# Fitting a nanobody to the surface of YfcG

The surface covered by the binder was a patchwork of helices and loops, with aromatic side chains set among charged and polar ones. It belonged to the target, the bacterial disulfide-bond oxidoreductase YfcG.

Target sequence: MIDLYYWTTPNGHKISLFLEETGLPYRIHPINIGKGEQFAADFLKIAPNNRIPAIVDNDTADGQPLSLFESGAILLYLAEKTGQFIPQDLRGRQEVLQWLFWQMGGLGPMAGQNHHFNRFAPEKIPYAIKRYVDETARLYGVLNKRLGDRPFVAGEAYSIADMAIYPWIVSHKWQEQNLDDFPHLKAWFERIQARPATQRAYALVEKINPPQK

Starting nanobody: EVQLVESGGGLVQPGGSLRLSCAASRFDFKKYNMYWVRQAPGKGLEWVSEILHKRNDTKYPDSVKGRFTISRDNAKNTLYLQMNSLRPEDTAVYYCAAASDAQAMAGGEFNFDYRGQGTLVTVSS

Predicted starting complex, target first:
């Protein structure tokens, strides 16, 4: 049983994408970041960075529960646990890891700053908005070029690198990006969106964060 | 229950103007990003405009930019769309919609917390 500490944001979706693809038994513990629940003492014991997602794996080989935070580390752990969505050979594995860390250190942080200055900041700072919109466009361009001759970011197979990237592309309009400018990325996006597991993972939004009456 | 009620639609000649209103009730209007979306006959939904609850920043697609203006009055819980220089291709049912930051972040295009029933705009000679 995987205990998933989750909210309906791009980093949370990375983990639900994986869990729905593999059918690993899991239980959701909502952490409403709009209410500050990420700062609760019990949550900080497993996620000292006060951010979702985090997991507790209660079914480990040594019988001891394992807690993890950092969405990239969680994806890698689950891929190794299941033997799925990461190649076992040297070159295939390193392709996945390169693009996973590209997402964790590049796309995620830069698109996150784009969201902040574009939509959440209490004042408009045009230089900051342009800086992060332009960097987001550059990262989309890198991705579009990569996808010009392969169906998924690390090669022929859907991997944890794709699962890390996809939720941050879902928000492309918030990032002032038009997928029509990136045709290979658009095709990739539509392939992943069409997967039944993707649809199930995103259906959790309505269950966990339902529309208010 | 939450209500979004659009009004101000109707028949107008090309080049004319209309102002749509959306009366909101039973939710904290000032904390929601507000949208106008439209559906032309036989087509899917299209974003027409967005106004953020912070800073009141507005966004428009190229198809309406410079012709349409979204605005909001938080004291009256009312959303507006001023439509100028109307064209036959603007003919559609226009919907008022609301999304919290969390709902907009989580969903794809057109994931709204609330959406009205729509008002018909017909642009025809």
């Amino acid at each position: 049983m995987i205990d998933l500490y989750y909210w309906t944001t791009p980093n949370g979706h990375k983990i639900s994408l994986f869990l729905e693809e593999t059918g690993l038994p899991y239980r959701i513990h909502p952490i409403n970041i709009g209410k500050g629940e990420q700062f609760a003492a019990d949550f900080l014991k497993i996620a000292p960075n006060n951010r979702i997602p985090a997991i507790v794996d209660n079914d480990t080989a040594d019988g001891q529960p394992l807690s993890l935070f950092e969405s990239g580390a969680i994806l890698l752990y689950l891929a190794e646990k299941t033997g799925q969505f990461i190649p076992q050979d040297l070159r295939g594995r390193q392709e996945v890891l390169q693009w996973l860390f590209w997402q964790m250190g590049g796309l995620g942080p830069m698109a996150g700053q784009n969201h902040h200055f574009n939509r959440f900041a209490p004042e408009k700072i045009p230089y900051a908005i342009k800086r992060y919109v332009d960097e987001t466009a550059r990262l989309y361009g890198v991705l579009n070029k990569r996808l010009g001759d392969r169906p998924f970011v690390a090669g022929e197979a859907y991997s944890i690198a794709d699962m890390a990237i996809y939720p941050w592309i879902v928000s492309h309009k918030w990032q002032e990006q038009n997928l029509d400018d990136f045709p290979h990325l658009k095709a990739w996006f539509e392939r992943i969106q069409a997967r039944p597991a993707t649809q199930r993972a995103y259906a959790l939004v309505e269950k966990i964060n339902p529309p208010q009456k | 229950e939450v209500q979004l009620v659009e009004s101000g639609g109707g028949l107008v000649q090309p080049g004319g103007s209309l102002r749509l209103s959306c009366a909101a009730s039973r939710f904290d209007f000032k904390k929601y990003n507000m949208y106008w979306v439209r559906q032309a006959p036989g087509k899917g939904l299209e974003w027409v405009s967005e106004i953020l609850h912070k800073r009141n920043d507005t966004k428009y697609p190229d198809s309406v930019k410079g012709r349409f203006t979204i605005s909001r009055d938080n004291a009256k819980n009312t959303l507006y769309l001023q439509m100028n220089s109307l064209r036959p291709e603007d003919t559609a049912v226009y919907y008022c919609a609301a999304a919290s930051d969390a709902q907009a972040m989580a969903g794809g295009e057109f994931n709204f917390d609330y959406r009205g029933q729509g008002t018909l705009v017909t642009v025809s000679s």

All structures and changes in binding were computed from predicted interfaces, and none was measured. Residues were numbered sequentially along each chain, without an antibody numbering scheme. Each trial made one or more swaps in the best design so far, called the reference. The first reference was the starting nanobody, which could not be placed confidently on the target.

## The binder's three CDR loops

In trial 1, weaker binding was computed for Y32W, R55G and A106G. These swaps enlarged a ring in CDR1 and put flexible glycines into CDR2 and CDR3. Neither design had a reliable pose, so contacts could not explain the loss.

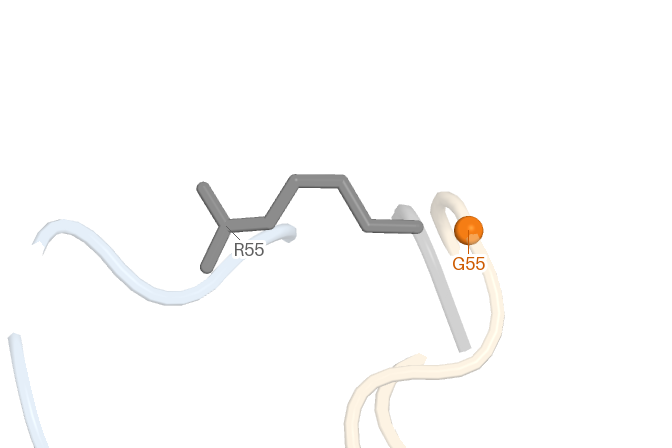
R55G, with the old binder laid onto the new pose, the old side chain gray and the new residue orange; target residues, blue in close-ups, were too distant to draw. Dashes in these pictures mark polar contacts in a single prediction; the text counts only contacts that most of the models share.

In trial 2, the complex bearing R55I, A104V and D113V was predicted to be looser than that of the reference. Branched hydrophobic side chains replaced two charged residues and an alanine, and the binder's placement remained uncertain.

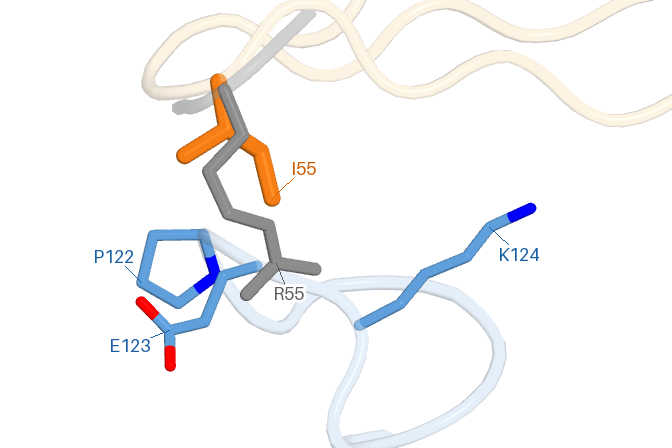
R55I, overlaid on the new pose, with target Pro122, Glu123 and Lys124.

Bearing D57Q, K59W and A106D, the binder of trial 3 was expected to bind less strongly. CDR2 gave up two charged side chains and CDR3 acquired one, again without a dependable interface to interpret.

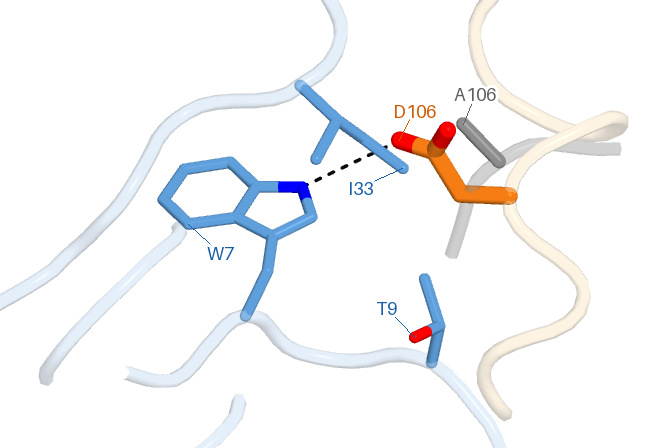
A106D, overlaid on the new pose, with target Trp7, Thr9 and Ile33.

For the D101M, A106H and E109Q variant of trial 4, the predicted strength of binding shrank. Removing two acidic groups from CDR3 while enlarging its residue 106 left the pose unresolved.

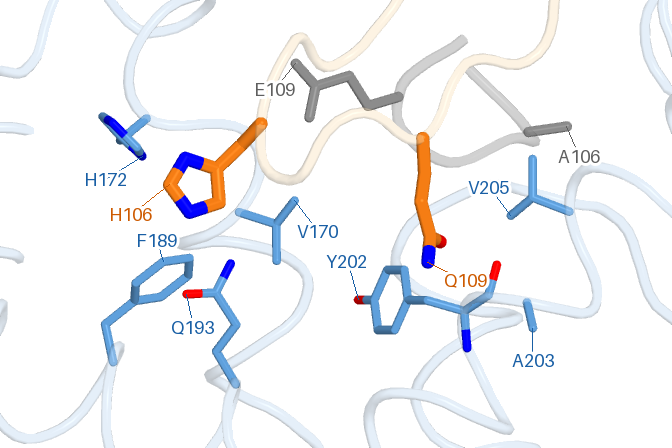
E109Q and A106H, overlaid on the new pose, with target residues including Val170, His172 and Tyr202.

In trial 5, the E50G, A106L and D113E variant performed worse than the reference in the predictions. No trustworthy contacts showed why, and the starting nanobody remained the reference.

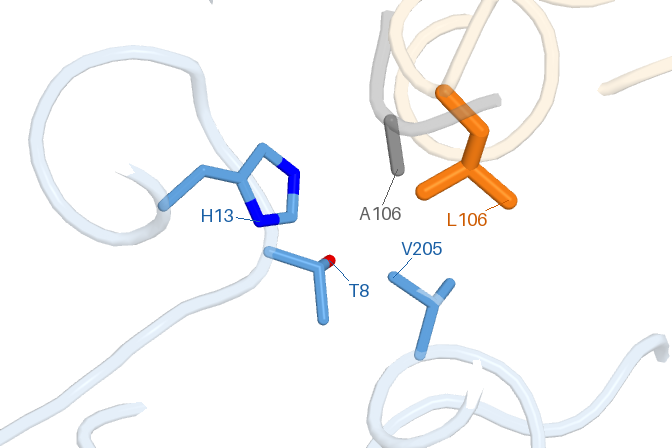
A106L with target Thr8, His13 and Val205.

## CDR3 and neighbouring CDR1

With Q103N installed in trial 6, the nanobody was predicted to be a far superior binder. A confident pose emerged, in which Asn103 of CDR3 hydrogen-bonded to target Trp7 and Asn209. Asparagine carries the same amide as glutamine on a side chain one methylene shorter. The shorter reach may have positioned that amide better, with less flexibility to lose on binding. Q103N was carried forward.

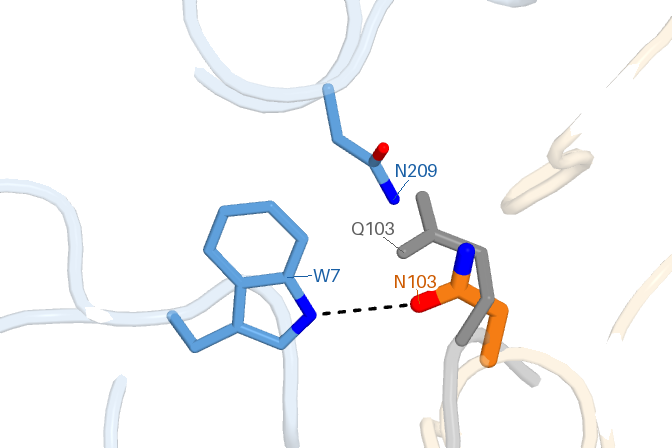
Q103N, overlaid on the new pose, with target Trp7 and Asn209.

In trial 7, much weaker binding was computed for A104V. Binder Ala104 had rested against target Phe120 while its backbone hydrogen-bonded to target Arg119. With valine, the pose became uncertain. Valine branches close to the backbone, so it may have crowded a site that suited a methyl group.

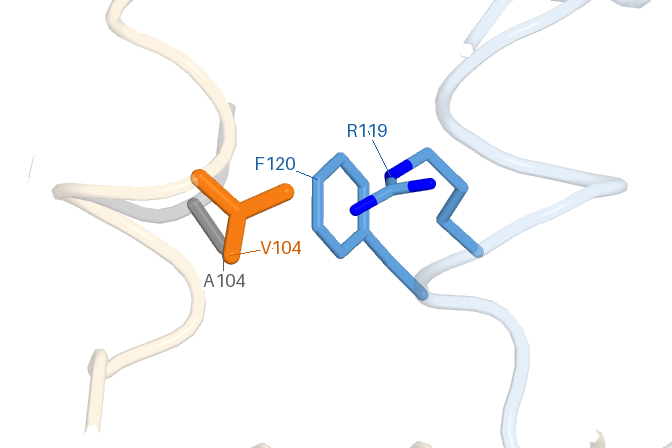
A104V with target Arg119 and Phe120.

In trial 8, the complex bearing M105H, A106R and D113I was modelled as far looser than that of the reference. Binder Met105 had lain against target Phe120, and binder Ala106 had grazed target Thr8, Thr9, Pro10 and Ser171. Binder Asp113 had shared a backbone-to-backbone hydrogen bond with target Gln212. The variant had no reliable pose. Losing methionine's pliable packing or crowding in an arginine could have hurt, but the effects were not separable.

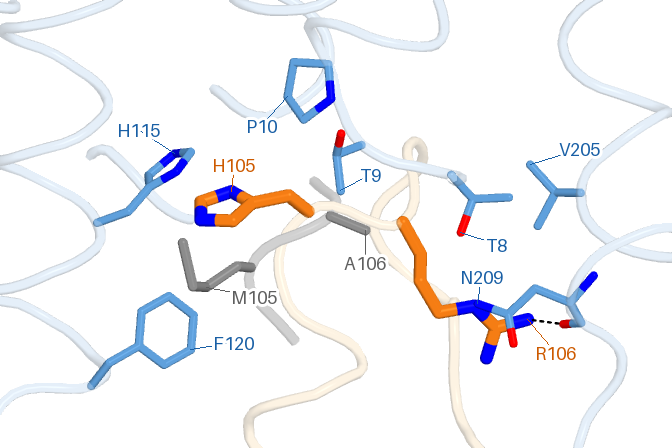
M105H and A106R with target residues including Thr8, Thr9, Pro10 and Phe120.

Bearing Y35F, the binder of trial 9 was expected to bind far less strongly. Tyr35 in CDR1 had made only glancing contact with target Arg119, yet removing its hydroxyl left no confident placement. So faint a contact did not explain so large a loss.

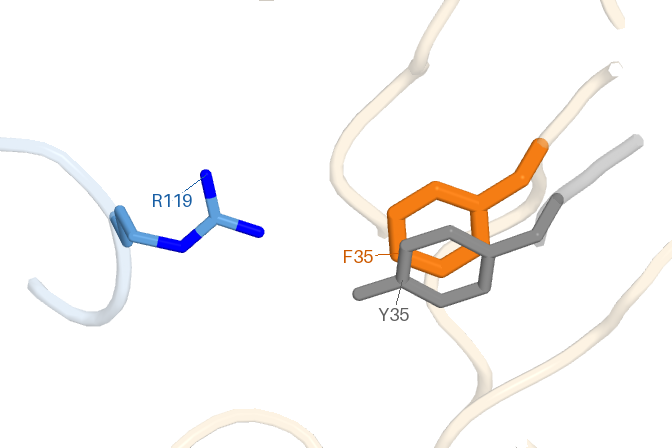
Y35F with target Arg119.

For the N103R, A106Y and F110N variant of trial 10, the predicted strength of binding shrank sharply. Binder Arg103 kept the hydrogen bond to target Asn209 but lacked the one to Trp7. Binder Tyr106 pressed against target Thr9 and Pro10, while binder Asn110 lost phenylalanine's light touch on target Val205.

Elsewhere, binder Glu109 gained a salt bridge to target Lys173, but binder Ala102 and Ala104 lost their respective packing on target Ile33 and hydrogen bond to target Arg119. The bulkier residues may have disturbed the seating of CDR3. The reference still carried only Q103N.

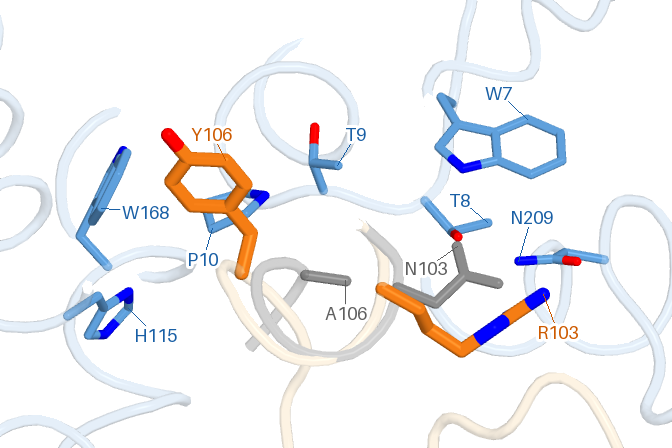
A106Y and N103R with target residues including Trp7, Thr9, Pro10 and Asn209.

## Around target Arg119 and Trp174

In trial 11, the E50D variant was predicted to perform worse than the reference. The shorter acid in CDR2 preserved the salt bridge to target Arg119, but the pose shifted. Binder Lys54, Arg55 and Lys59 lost hydrogen bonds to the target backbone at Phe120, Phe117 and Lys173, respectively, although Lys59 gained one to target Asn118. In this setting, keeping the bridge with a shorter side chain may have pulled neighbouring residues out of position.

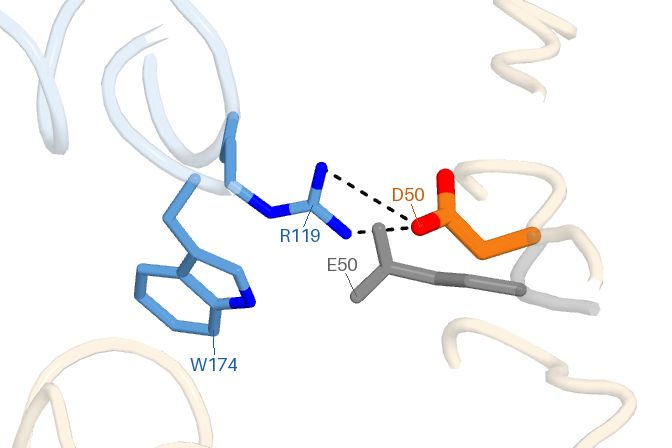
E50D with target Arg119 and Trp174.

With Y35F, E50D and E109P installed in trial 12, the nanobody was predicted to be a much better binder. Binder Glu109 had only brushed target Trp174, whereas Pro109 nestled against both Trp174 and Ser171. Binder Asp50 kept the bridge to target Arg119 and added a hydrogen bond to Trp174. The faint contact of binder residue 35 moved from Arg119 to that same tryptophan.

The pose shifted, giving binder Glu46 a salt bridge to target Lys173 and bringing binder Val2 against target Gln212. Binder Arg55 exchanged its hydrogen bond to the backbone of target Phe117 for one to that of Arg119, and binder Lys54 lost contacts with target Phe120 and Pro122.

Y35F and E50D had each been harmful alone, so their effects evidently had to be judged in context. Proline may have stiffened CDR3 and offered the tryptophan a nonpolar ring, favoring a pose that accommodated the other swaps. However, E109P was never tested alone. All three joined Q103N in the new reference.

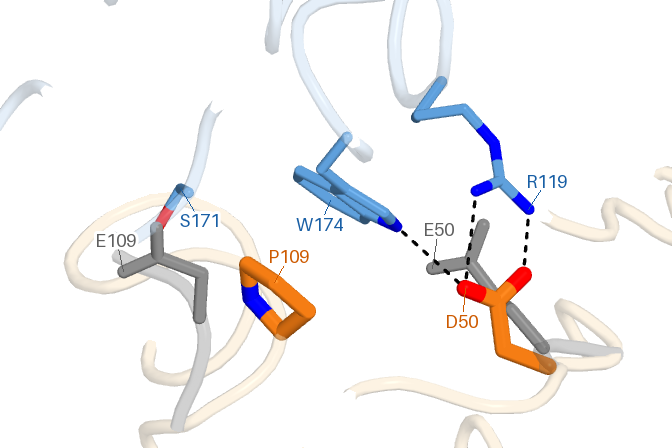
E109P and E50D, overlaid on the new pose, with target Arg119, Ser171 and Trp174.

In trial 13, far weaker binding was computed for D50G, A106Y and G108D. Glycine removed the carboxylate that had engaged target Arg119 and Trp174. The other swaps enlarged binder Ala106, which had skimmed target Thr9, Pro10 and Ile33, and binder Gly108, which had lightly met Trp174. No dependable pose remained, and lost polar bonds or added bulk could have been responsible.

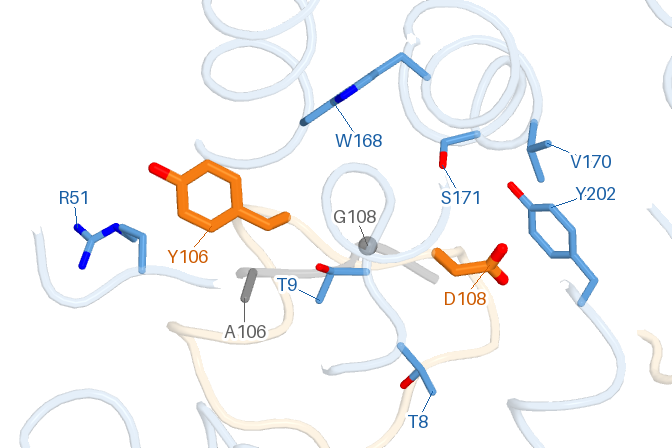
A106Y and G108D with target residues including Thr9, Trp168 and Ser171.

## The far ends of CDR2 and CDR3

In trial 14, the complex bearing K59D, N111Y and Y114T was predicted to be much looser than that of the reference. Binder Lys59 had hydrogen-bonded to target Asn118, leaned on Arg119 and formed a salt bridge with Glu176. The oppositely charged Asp59 paired with target Arg119 and Lys173 instead. Binder Tyr111 traded asparagine's hydrogen bonds to target Trp7 and Thr8 for one to His13, and packed against Thr8, His13 and Val205. Binder Thr114 kept contact with target Gln212 and added a hydrogen bond to it.

Binder Lys54 and Arg55 gained packing around target Pro122, but binder Glu46 lost its bridge to target Lys173, and binder Trp47 and Asp50 lost their hold on target Trp174. These losses may have outweighed the new contacts, though no single swap could be blamed.

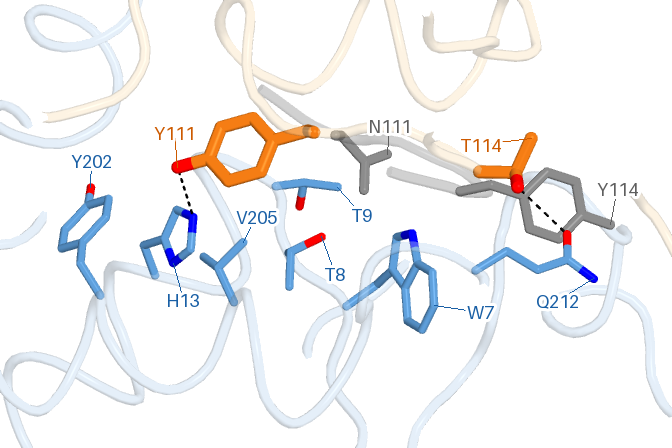
N111Y and Y114T with target residues including Trp7, Thr8, His13 and Gln212.

Bearing F110Y, the binder of trial 15 was expected to bind with essentially unchanged strength. Either ring sat against target Val170, and the added hydroxyl showed no new partner, suggesting that the ring supplied the useful contact. The reference kept Phe110.

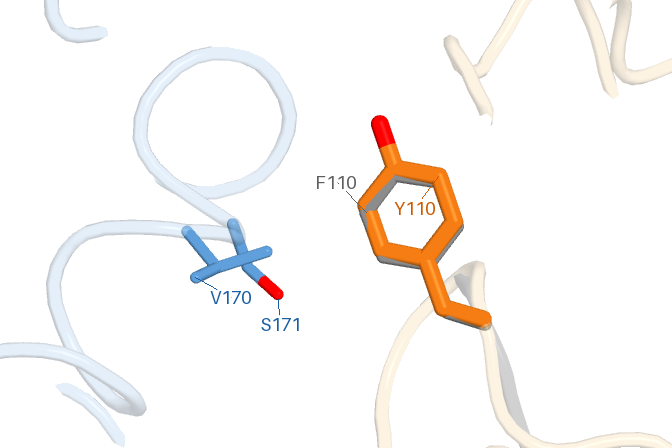
F110Y with target Val170 and Ser171.

## The interface as a whole

The best design came from trial 12 and carried Y35F, E50D, Q103N and E109P. It had a confidently modelled interface and far better predicted binding than the start.

Final nanobody: EVQLVESGGGLVQPGGSLRLSCAASRFDFKKYNMFWVRQAPGKGLEWVSDILHKRNDTKYPDSVKGRFTISRDNAKNTLYLQMNSLRPEDTAVYYCAAASDANAMAGGPFNFDYRGQGTLVTVSS

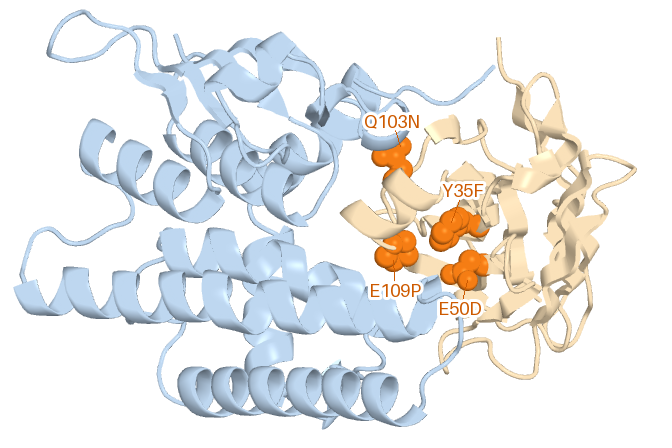
The final complex, with the target pale blue, the binder pale orange and the side chains that differed from the start as orange spheres.

In CDR3, the predictions favored a short amide at 103, which finally hydrogen-bonded to target Trp7, Asn32 and the backbone of Gly34. They also favored a small Ala104, lying with binder Met105 against target Phe120. The preferred design placed Pro109 against target Trp174 and Asn111 beside target Trp7 and Thr8, while either phenylalanine or tyrosine at 110 served against target Val170.

Outside CDR3, the favored arrangement matched charges. Binder Asp50 and Asp57 met target Arg119, binder Lys59 met target Glu176, and framework Glu46 and Arg115 met target Lys173 and Glu206, respectively. Binder Trp47 added aromatic packing at target Trp174.

The predictions disfavored valine at binder position 104, and Y35F or E50D made singly. Combinations that removed the acid at 50, reversed the charge at 59 or replaced Ala106 also fared worse, although none of those swaps was isolated.